Interviewer: The target is an Imm33-like domain-containing protein from Agrobacterium vitis: MELLEDGRFCLGVSKAVRVLEEQISLCKKFDANLSPPSFEQLAVISDGLWEGDAVKGVRYPSPPHMSGWWLITDRYDGNTKSLKTVHIRHVTYQRPEITKYISLPFGFRFSSQDDEVWFDEKVALDR

The starting design is an 82-residue minibinder: QSIKEFLKLVLENFKEVFKEFGLDVSKFSPYLEGVSYYDLRKNPDKYVKSVSKEFGLSKEAQIILKRLLELMIFFYEEEFDN

This is the structural model for those sequences.
């Protein structure tokens, strides 16, 4: 990979700054600390995520290898055995439109369809 | 054409955001002079640690800098994977 191709590297930097700005802005709106998950941390996902279905996210306190995110669609059958884990990197690549929510701290929920965000104390206290 | 020039351009355009979190763009952009994409991709934490040590960055500023570098790498690689 070459860093010296001006247009492409410049474009990638602009996207990076825009995404970071959106994440910071959303956290500020809720007086919350920016809490970015590592790209190597895992998220729990349901069926429908890769198909582009609307996403309802919830971020639970979690061990260091987990981001805390559960990213659930209406295809989720309620059986936890149907859930999978994937790296945050894959979620960011496949569903870029939800990346603005992903740096919200533990306890936060979002709905991508309604573009809604809220804090849920019961989630924040769930170990 | 160096990564310094791109970082300087981007950081200048967003300096107000970084100032709010204690990151003064003018102090660290020369520090990144000559850094290649391959070096940055191989060990981005090295550069966060070096900048943080040199300029005394707060934990919050370190988080923001690391995230910026990670996103820059991610979007650069996305361009090449397509």
């Amino acid at each position: 990979m070459e860093l010296l191709e001006d247009g492409r590297f410049c474009l990638g930097v602009s996207k990076a700054v825009r995404v970071l700005e959106e994440q910071i802005s959303l956290c500020k709106k809720f007086d919350a600390n920016l809490s970015p998950p590592s790209f190597e941390q895992l998220a729990v996902i349901s069926d429908g995520l890769w198909e582009g279905d609307a996403v309802k996210g919830v971020r639970y306190p979690s061990p260091p290898h987990m981001s805390g995110w559960w990213l659930i669609t209406d295809r989720y059958d309620g059986n936890t055995k149907s859930l999978k884990t994937v790296h945050i990197r894959h979620v960011t690549y496949q569903r870029p439109e939800i990346t603005k929510y992903i740096s919200l701290p533990f306890g936060f929920r979002f709905s991508s369809q309604d573009d809604e965000v809220w804090f849920d104390e019961k989630v924040a206290l769930d170990r | 054409q160096s990564i310094k020039e791109f970082l300087k351009l981007v950081l200048e355009n967003f300096k107000e955001v970084f100032k709010e979190f204690g990151l003064d763009v003018s102090k660290f952009s020369p520090y990144l002079e000559g850094v290649s994409y391959y070096d940055l991709r191989k060990n981005p934490d090295k550069y966060v640690k070096s900048v943080s040590k040199e300029f005394g960055l707060s934990k919050e500023a370190q988080i923001i800098l690391k995230r910026l570098l990670e996103l820059m790498i991610f979007f650069y690689e996305e361009e090449f994977d397509n």

Where do they meet?

Designer: The binder's helices 1 and 5 lie against a target helix carrying F9, V13, A16, V19 and L20. Helix 5 also reaches the target's P36 to F39 loop and its R89, T92 and Y93. Every structure and outcome here comes from evaluating computer-modelled interfaces, not from measurement.

Interviewer: How do the binder mutations Q1M, R67I and E70V affect the predicted favourability of binding?

Designer: It goes down. R67 lay against the target's L20 and P36 and hydrogen-bonded to its P37 backbone, while E70 touched its F39. The variant has no reliable pose, so the cause is unclear. We keep the starting design.

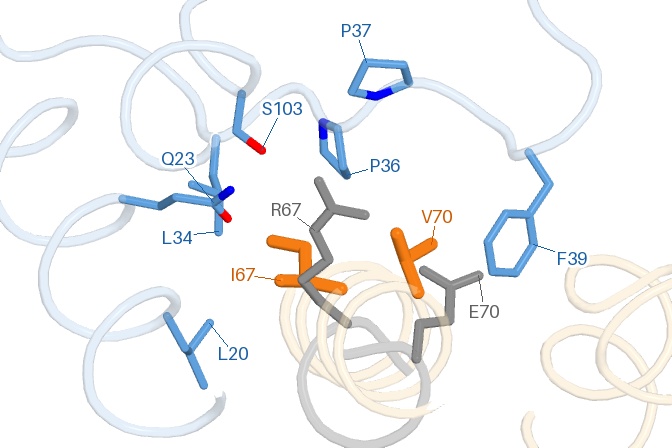
R67I and E70V near the target's L20, P36, P37 and F39, with old side chains gray, new ones orange and target residues blue. Throughout, dashed lines are the polar contacts of just the one model drawn; the description keeps to bonds found in a majority of the models.

Interviewer: Would adding E5R, I64V and R67A improve predicted binding?

Designer: Yes, and this becomes the best design so far. A67 keeps only the target's P36, and V64 gives up packing on its I24. The binder shifts: R41 forms a salt bridge with the target's E40, E70 hydrogen-bonds to its F39 backbone, and L71 reaches that ring. Smaller side chains may let helix 5 settle against the loop, though no mutation is isolated.

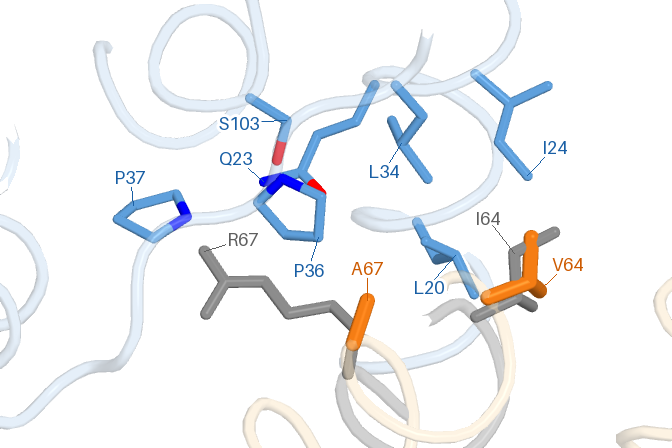
R67A and I64V near the target's L20, I24, L34 and P36.

Interviewer: Do F6Y and F75Q help, hurt or make no difference?

Designer: They are predicted to hurt badly, leaving no dependable pose. F6 covered the target's F9 and V13, and F75 its G12, K15, A16 and V19. Both mutations bring polar groups to largely nonpolar surfaces, which may make burial costly.

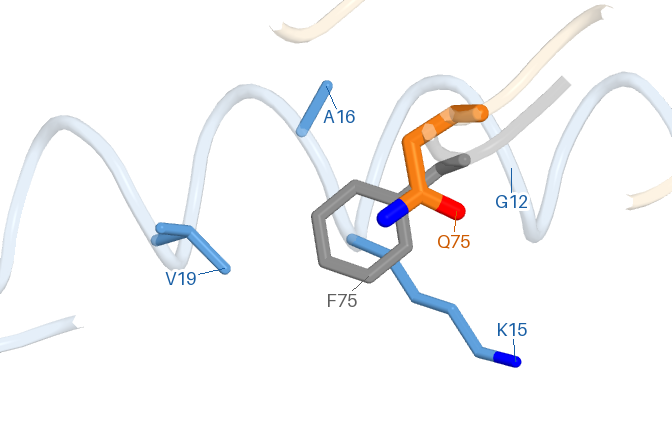
F75Q beside the target's G12, K15, A16 and V19.

Interviewer: Are F6L, L9I and E70N likely to reinforce the interaction?

Designer: No, they are expected to undermine it severely. The binder's L9 touched the target's C10, and E70 rested on its S38 and F39. Losing the ring at 6 or the carboxylate at 70 could matter, but without a trustworthy pose I cannot say which.

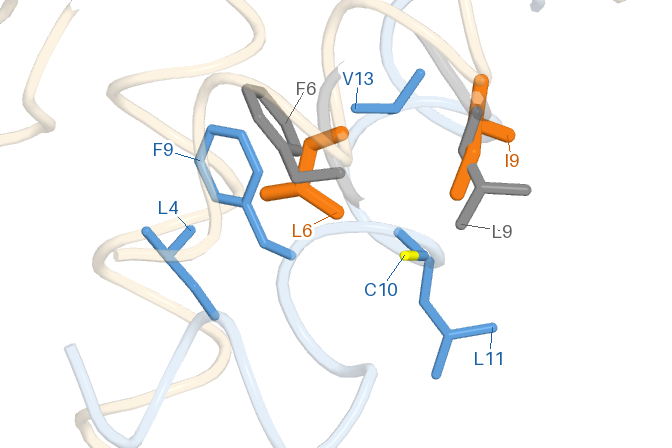
F6L and L9I, laid onto the earlier pose, near the target's F9, C10 and V13.

Interviewer: In which direction do I3F and L9K push predicted binding?

Designer: Sharply upward, and both are carried forward. Position 9 moves from the target's C10 to its F9 and V13; lysine's long hydrocarbon stem can pack while its charge stays in water. The binder's F6 gains the target's G12 and N13 gains its V17, though a few contacts go. F3 makes no lasting contact, but an indirect contribution is possible.

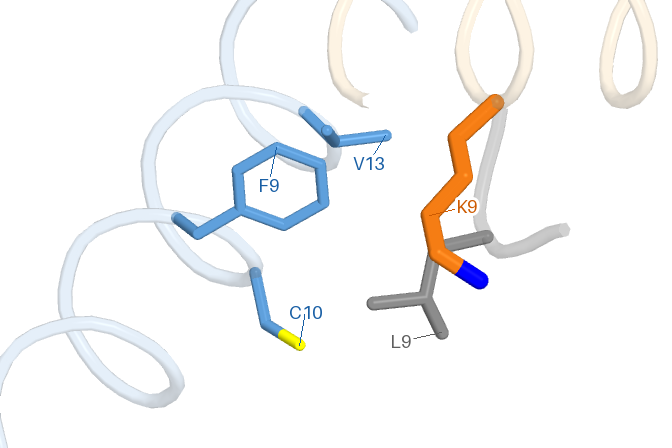
L9K beside the target's F9, C10 and V13.

Interviewer: What do L71W and F75W do to the computed favourability of binding?

Designer: It drops steeply. W71 leaves the target's L20 and reaches its T92 and T99, while W75 trades its V19 for G12. The binder's K66 also loses the target's P36. Two bulky rings a helical turn apart may be too much for this surface.

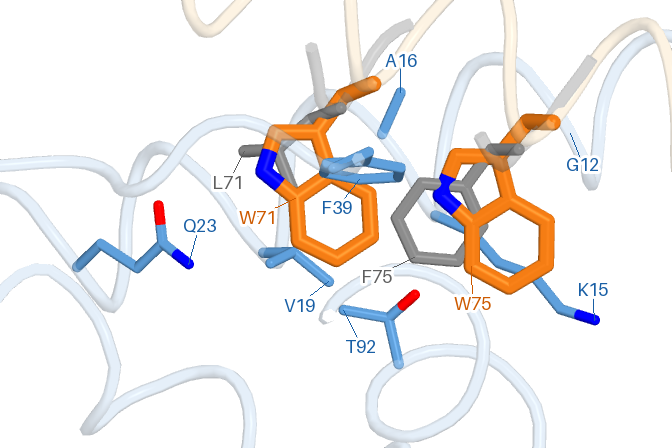
L71W and F75W near the target's K15, A16, V19, F39 and T92.

Interviewer: Would a variant with F6S, F74H and E79K improve on the best design so far?

Designer: No, it is a predicted setback, with a shifted pose. S6 abandons the target's F9, G12 and V13. H74 keeps the old ring's neighbours and adds a hydrogen bond to the target's T92, but K79 loses the salt bridge to its K15. The lost packing and charge pairing may outweigh the new bond.

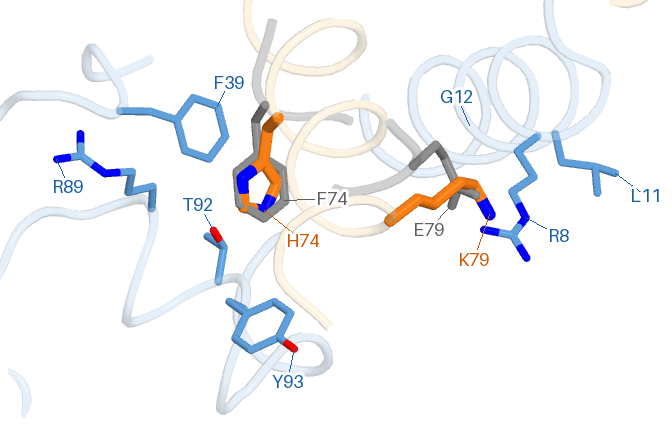
F74H and E79K near the target's R8, G12, F39, T92 and Y93.

Interviewer: How would you rate E70D with F75L?

Designer: Very harmful in the prediction, with no convincing pose. The shorter aspartate may not reach the target's F39 backbone, and leucine may cover its K15, A16 and V19 less well than a ring does.

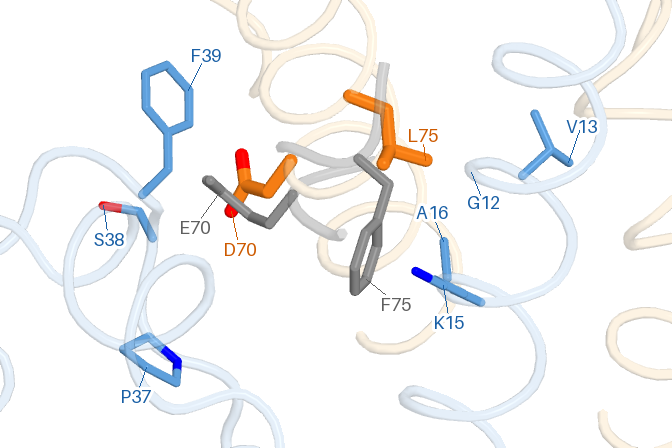
F75L and E70D near the target's K15, A16, S38 and F39.

Interviewer: Should Q1D, F75Y and E78L strengthen the interaction?

Designer: Yes, the model suggests so, and all three stay. Y75 keeps the target's K15, A16 and V19, so a hydroxyl is tolerated on this ring. L78 gives up a salt bridge to the target's K15 but still meets its Y93, which may prefer a nonpolar partner. D1 has no stable contact. The contacts don't single out a cause.

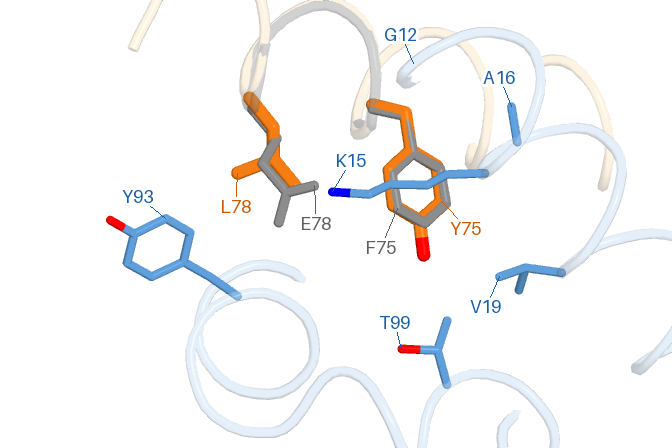
F75Y and E78L near the target's K15, A16, V19 and Y93.

Interviewer: Which way do E70K and L78P move predicted binding?

Designer: Far downward, and the pose becomes uncertain. Lysine reverses the charge that bonded to the target's F39 backbone, and proline may disrupt helix 5 beside its Y93. Every replacement of E70 has coincided with an unreliable pose, though always alongside other mutations.

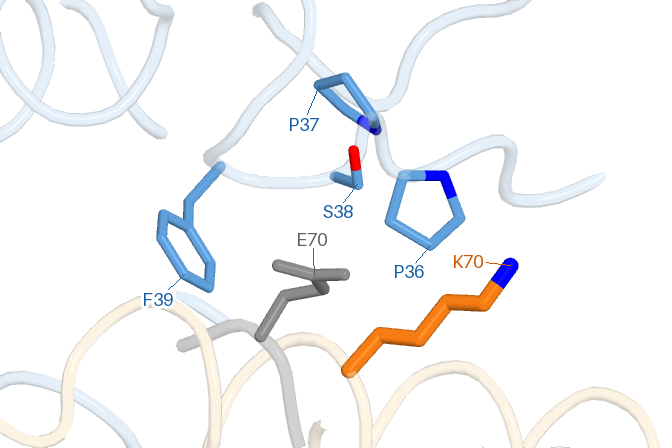
E70K beside the target's P36, P37, S38 and F39.

Interviewer: How does computed favourability respond to S2E and F14Y?

Designer: It falls. F14 spanned the target's V17, L20 and E21, whereas Y14 touches its S14 and V17. The hydroxyl may steer the ring out of place. Position 2 loses only a faint contact with the target's F9.

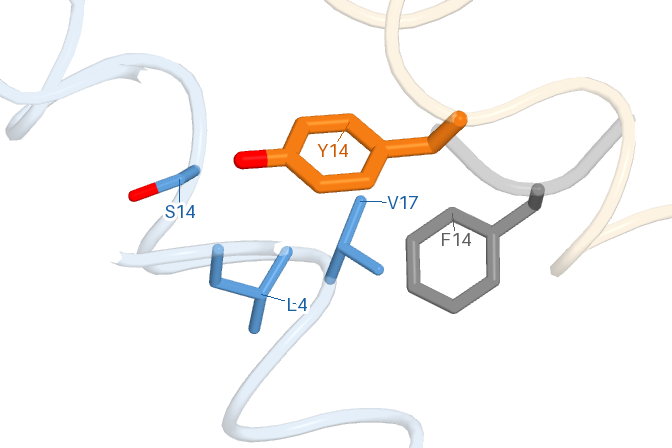
F14Y, with the old binder laid onto the new pose, near the target's L4, S14 and V17.

Interviewer: Would switching to F6H and F74Y be an improvement?

Designer: No, a large predicted setback, and the binder shifts. H6 leaves the target's F9, G12 and V13 for its C10, and the binder's K9, N13 and F14 each lose a contact. Y74 gains hydrogen bonds to the target's T92 and the backbone of R89 and Y93, but these apparently cannot compensate.

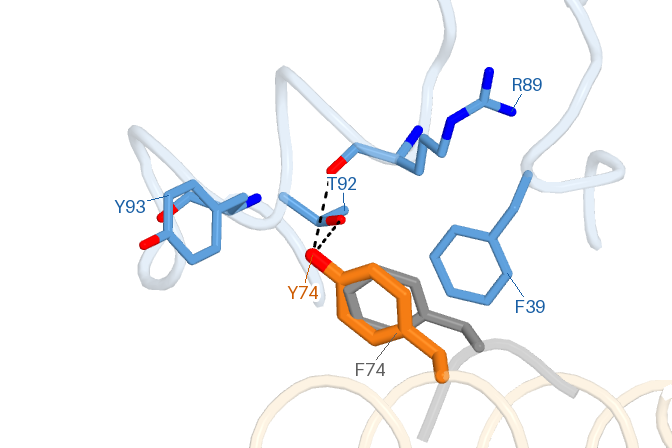
F74Y among the target's F39, R89, T92 and Y93.

Interviewer: Are R5Q, V64S and L78T helpful, harmful or neutral?

Designer: Strongly harmful, by prediction. Q5 only grazes the target's F9, where R5 packed. S64, like valine, merely brushes the target, and T78 still meets its Y93. These small changes don't explain the drop, although serine and threonine could destabilise helix 5.

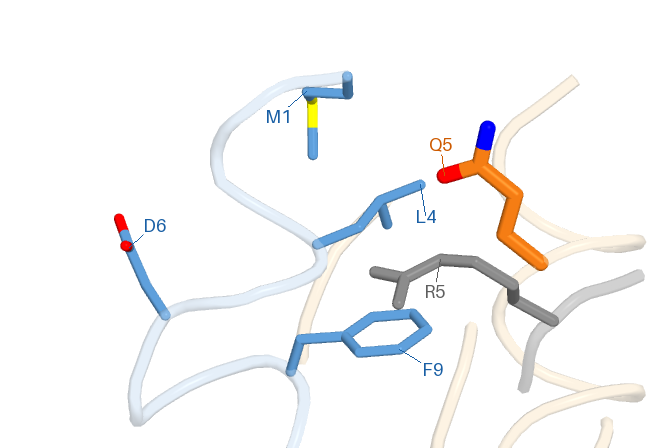
R5Q near the target's L4, D6 and F9.

Interviewer: Is the interaction likely to gain from D45N and E79L?

Designer: Yes, it is predicted to strengthen, giving a new best design so far. L79 gives up the target's G12 and the K15 salt bridge, keeps a backbone hydrogen bond to its R8, and packs against its R8 and F9. The binder's D81 gains a hydrogen bond to the target's Y93. Position 45 only skims the target's S38 either way, so I suspect the leucine's nonpolar packing, though it isn't isolated.

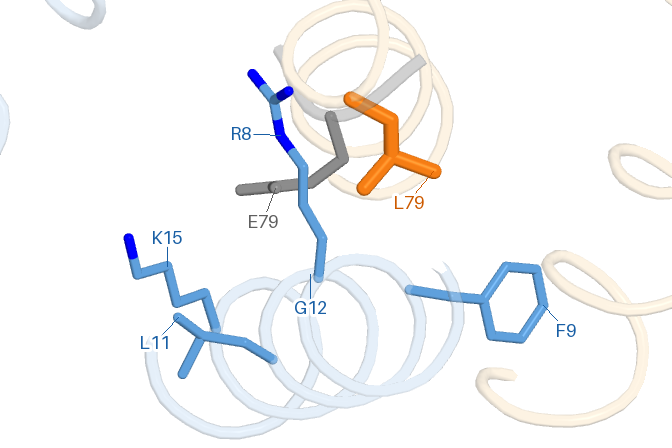
E79L near the target's R8, F9, G12 and K15.

Interviewer: Where do R5K, R41K and F74Y take predicted binding?

Designer: Downward. K41 loses the salt bridge to the target's E40, and the binder's K66 and E70 lose contacts with the same loop. Position 5 stays marginal. Y74 makes its hydrogen bonds again but stops packing on the target's Y93. A looser hold on the loop may be the cost.

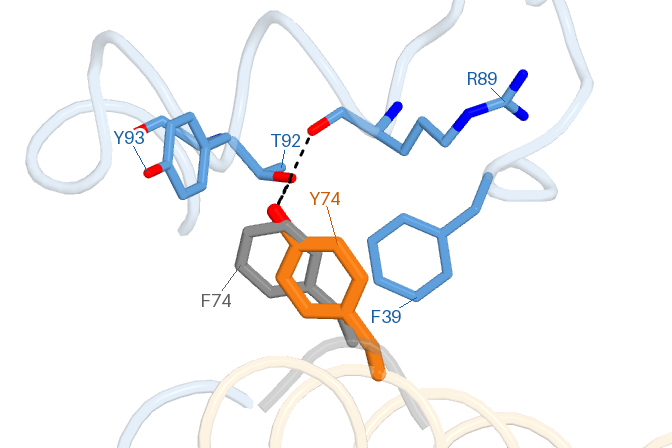
F74Y surrounded by the target's F39, R89, T92 and Y93.

Interviewer: How do F14A, A67S and L79M change the computed favourability?

Designer: It is essentially unaffected, so they are not kept. A14 loses nearly all its packing, S67 adds a hydrogen bond to the target's Q23, and M79 preserves leucine's contacts. Gains may offset losses, or the ring at 14 may be dispensable.

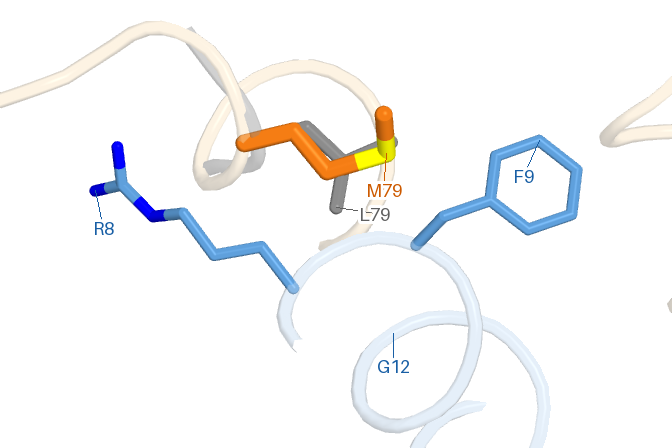
L79M beside the target's R8, F9 and G12.

Interviewer: Which design comes out best overall?

Designer: The one carrying Q1D, I3F, E5R, L9K, D45N, I64V, R67A, F75Y, E78L and E79L. It has a confidently modelled interface and is predicted to bind far better than the start: DSFKRFLKKVLENFKEVFKEFGLDVSKFSPYLEGVSYYDLRKNPNKYVKSVSKEFGLSKEAQIVLKALLELMIFYYELLFDN

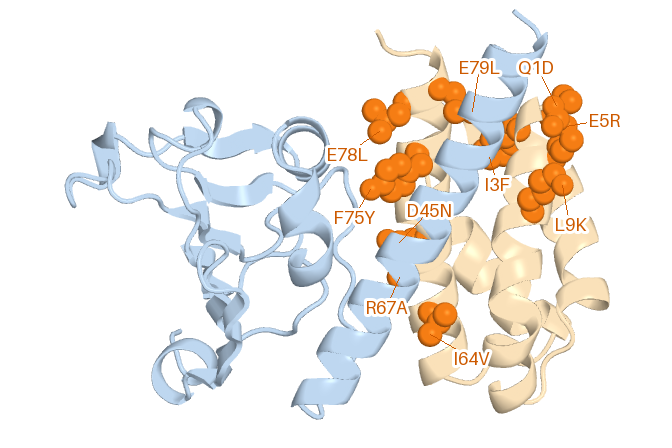
The final complex, with the target pale blue, the binder pale orange and side chains that differ from the start as orange spheres.

Interviewer: What does this target want from a binder?

Designer: With the caveat that every trial combined mutations, the predictions favor broad nonpolar packing. On helix 1, that means F6 and the stem of K9 over the target's F9 and V13. On helix 5, it means L71 against the target's V19, L20 and F39, F74 between its F39 and Y93, and phenylalanine or tyrosine at 75 over its K15, A16 and V19. Leucine suits 78, and leucine or methionine 79. At the target's loop, they favor a small residue at 67, E70 bonding to the F39 backbone, and R41 pairing with E40.

They argue against replacing F6 or E70, paired tryptophans at 71 and 75, tyrosine at 14, and proline or threonine at 78. Extra hydrogen bonds from position 74 never accompanied a predicted gain.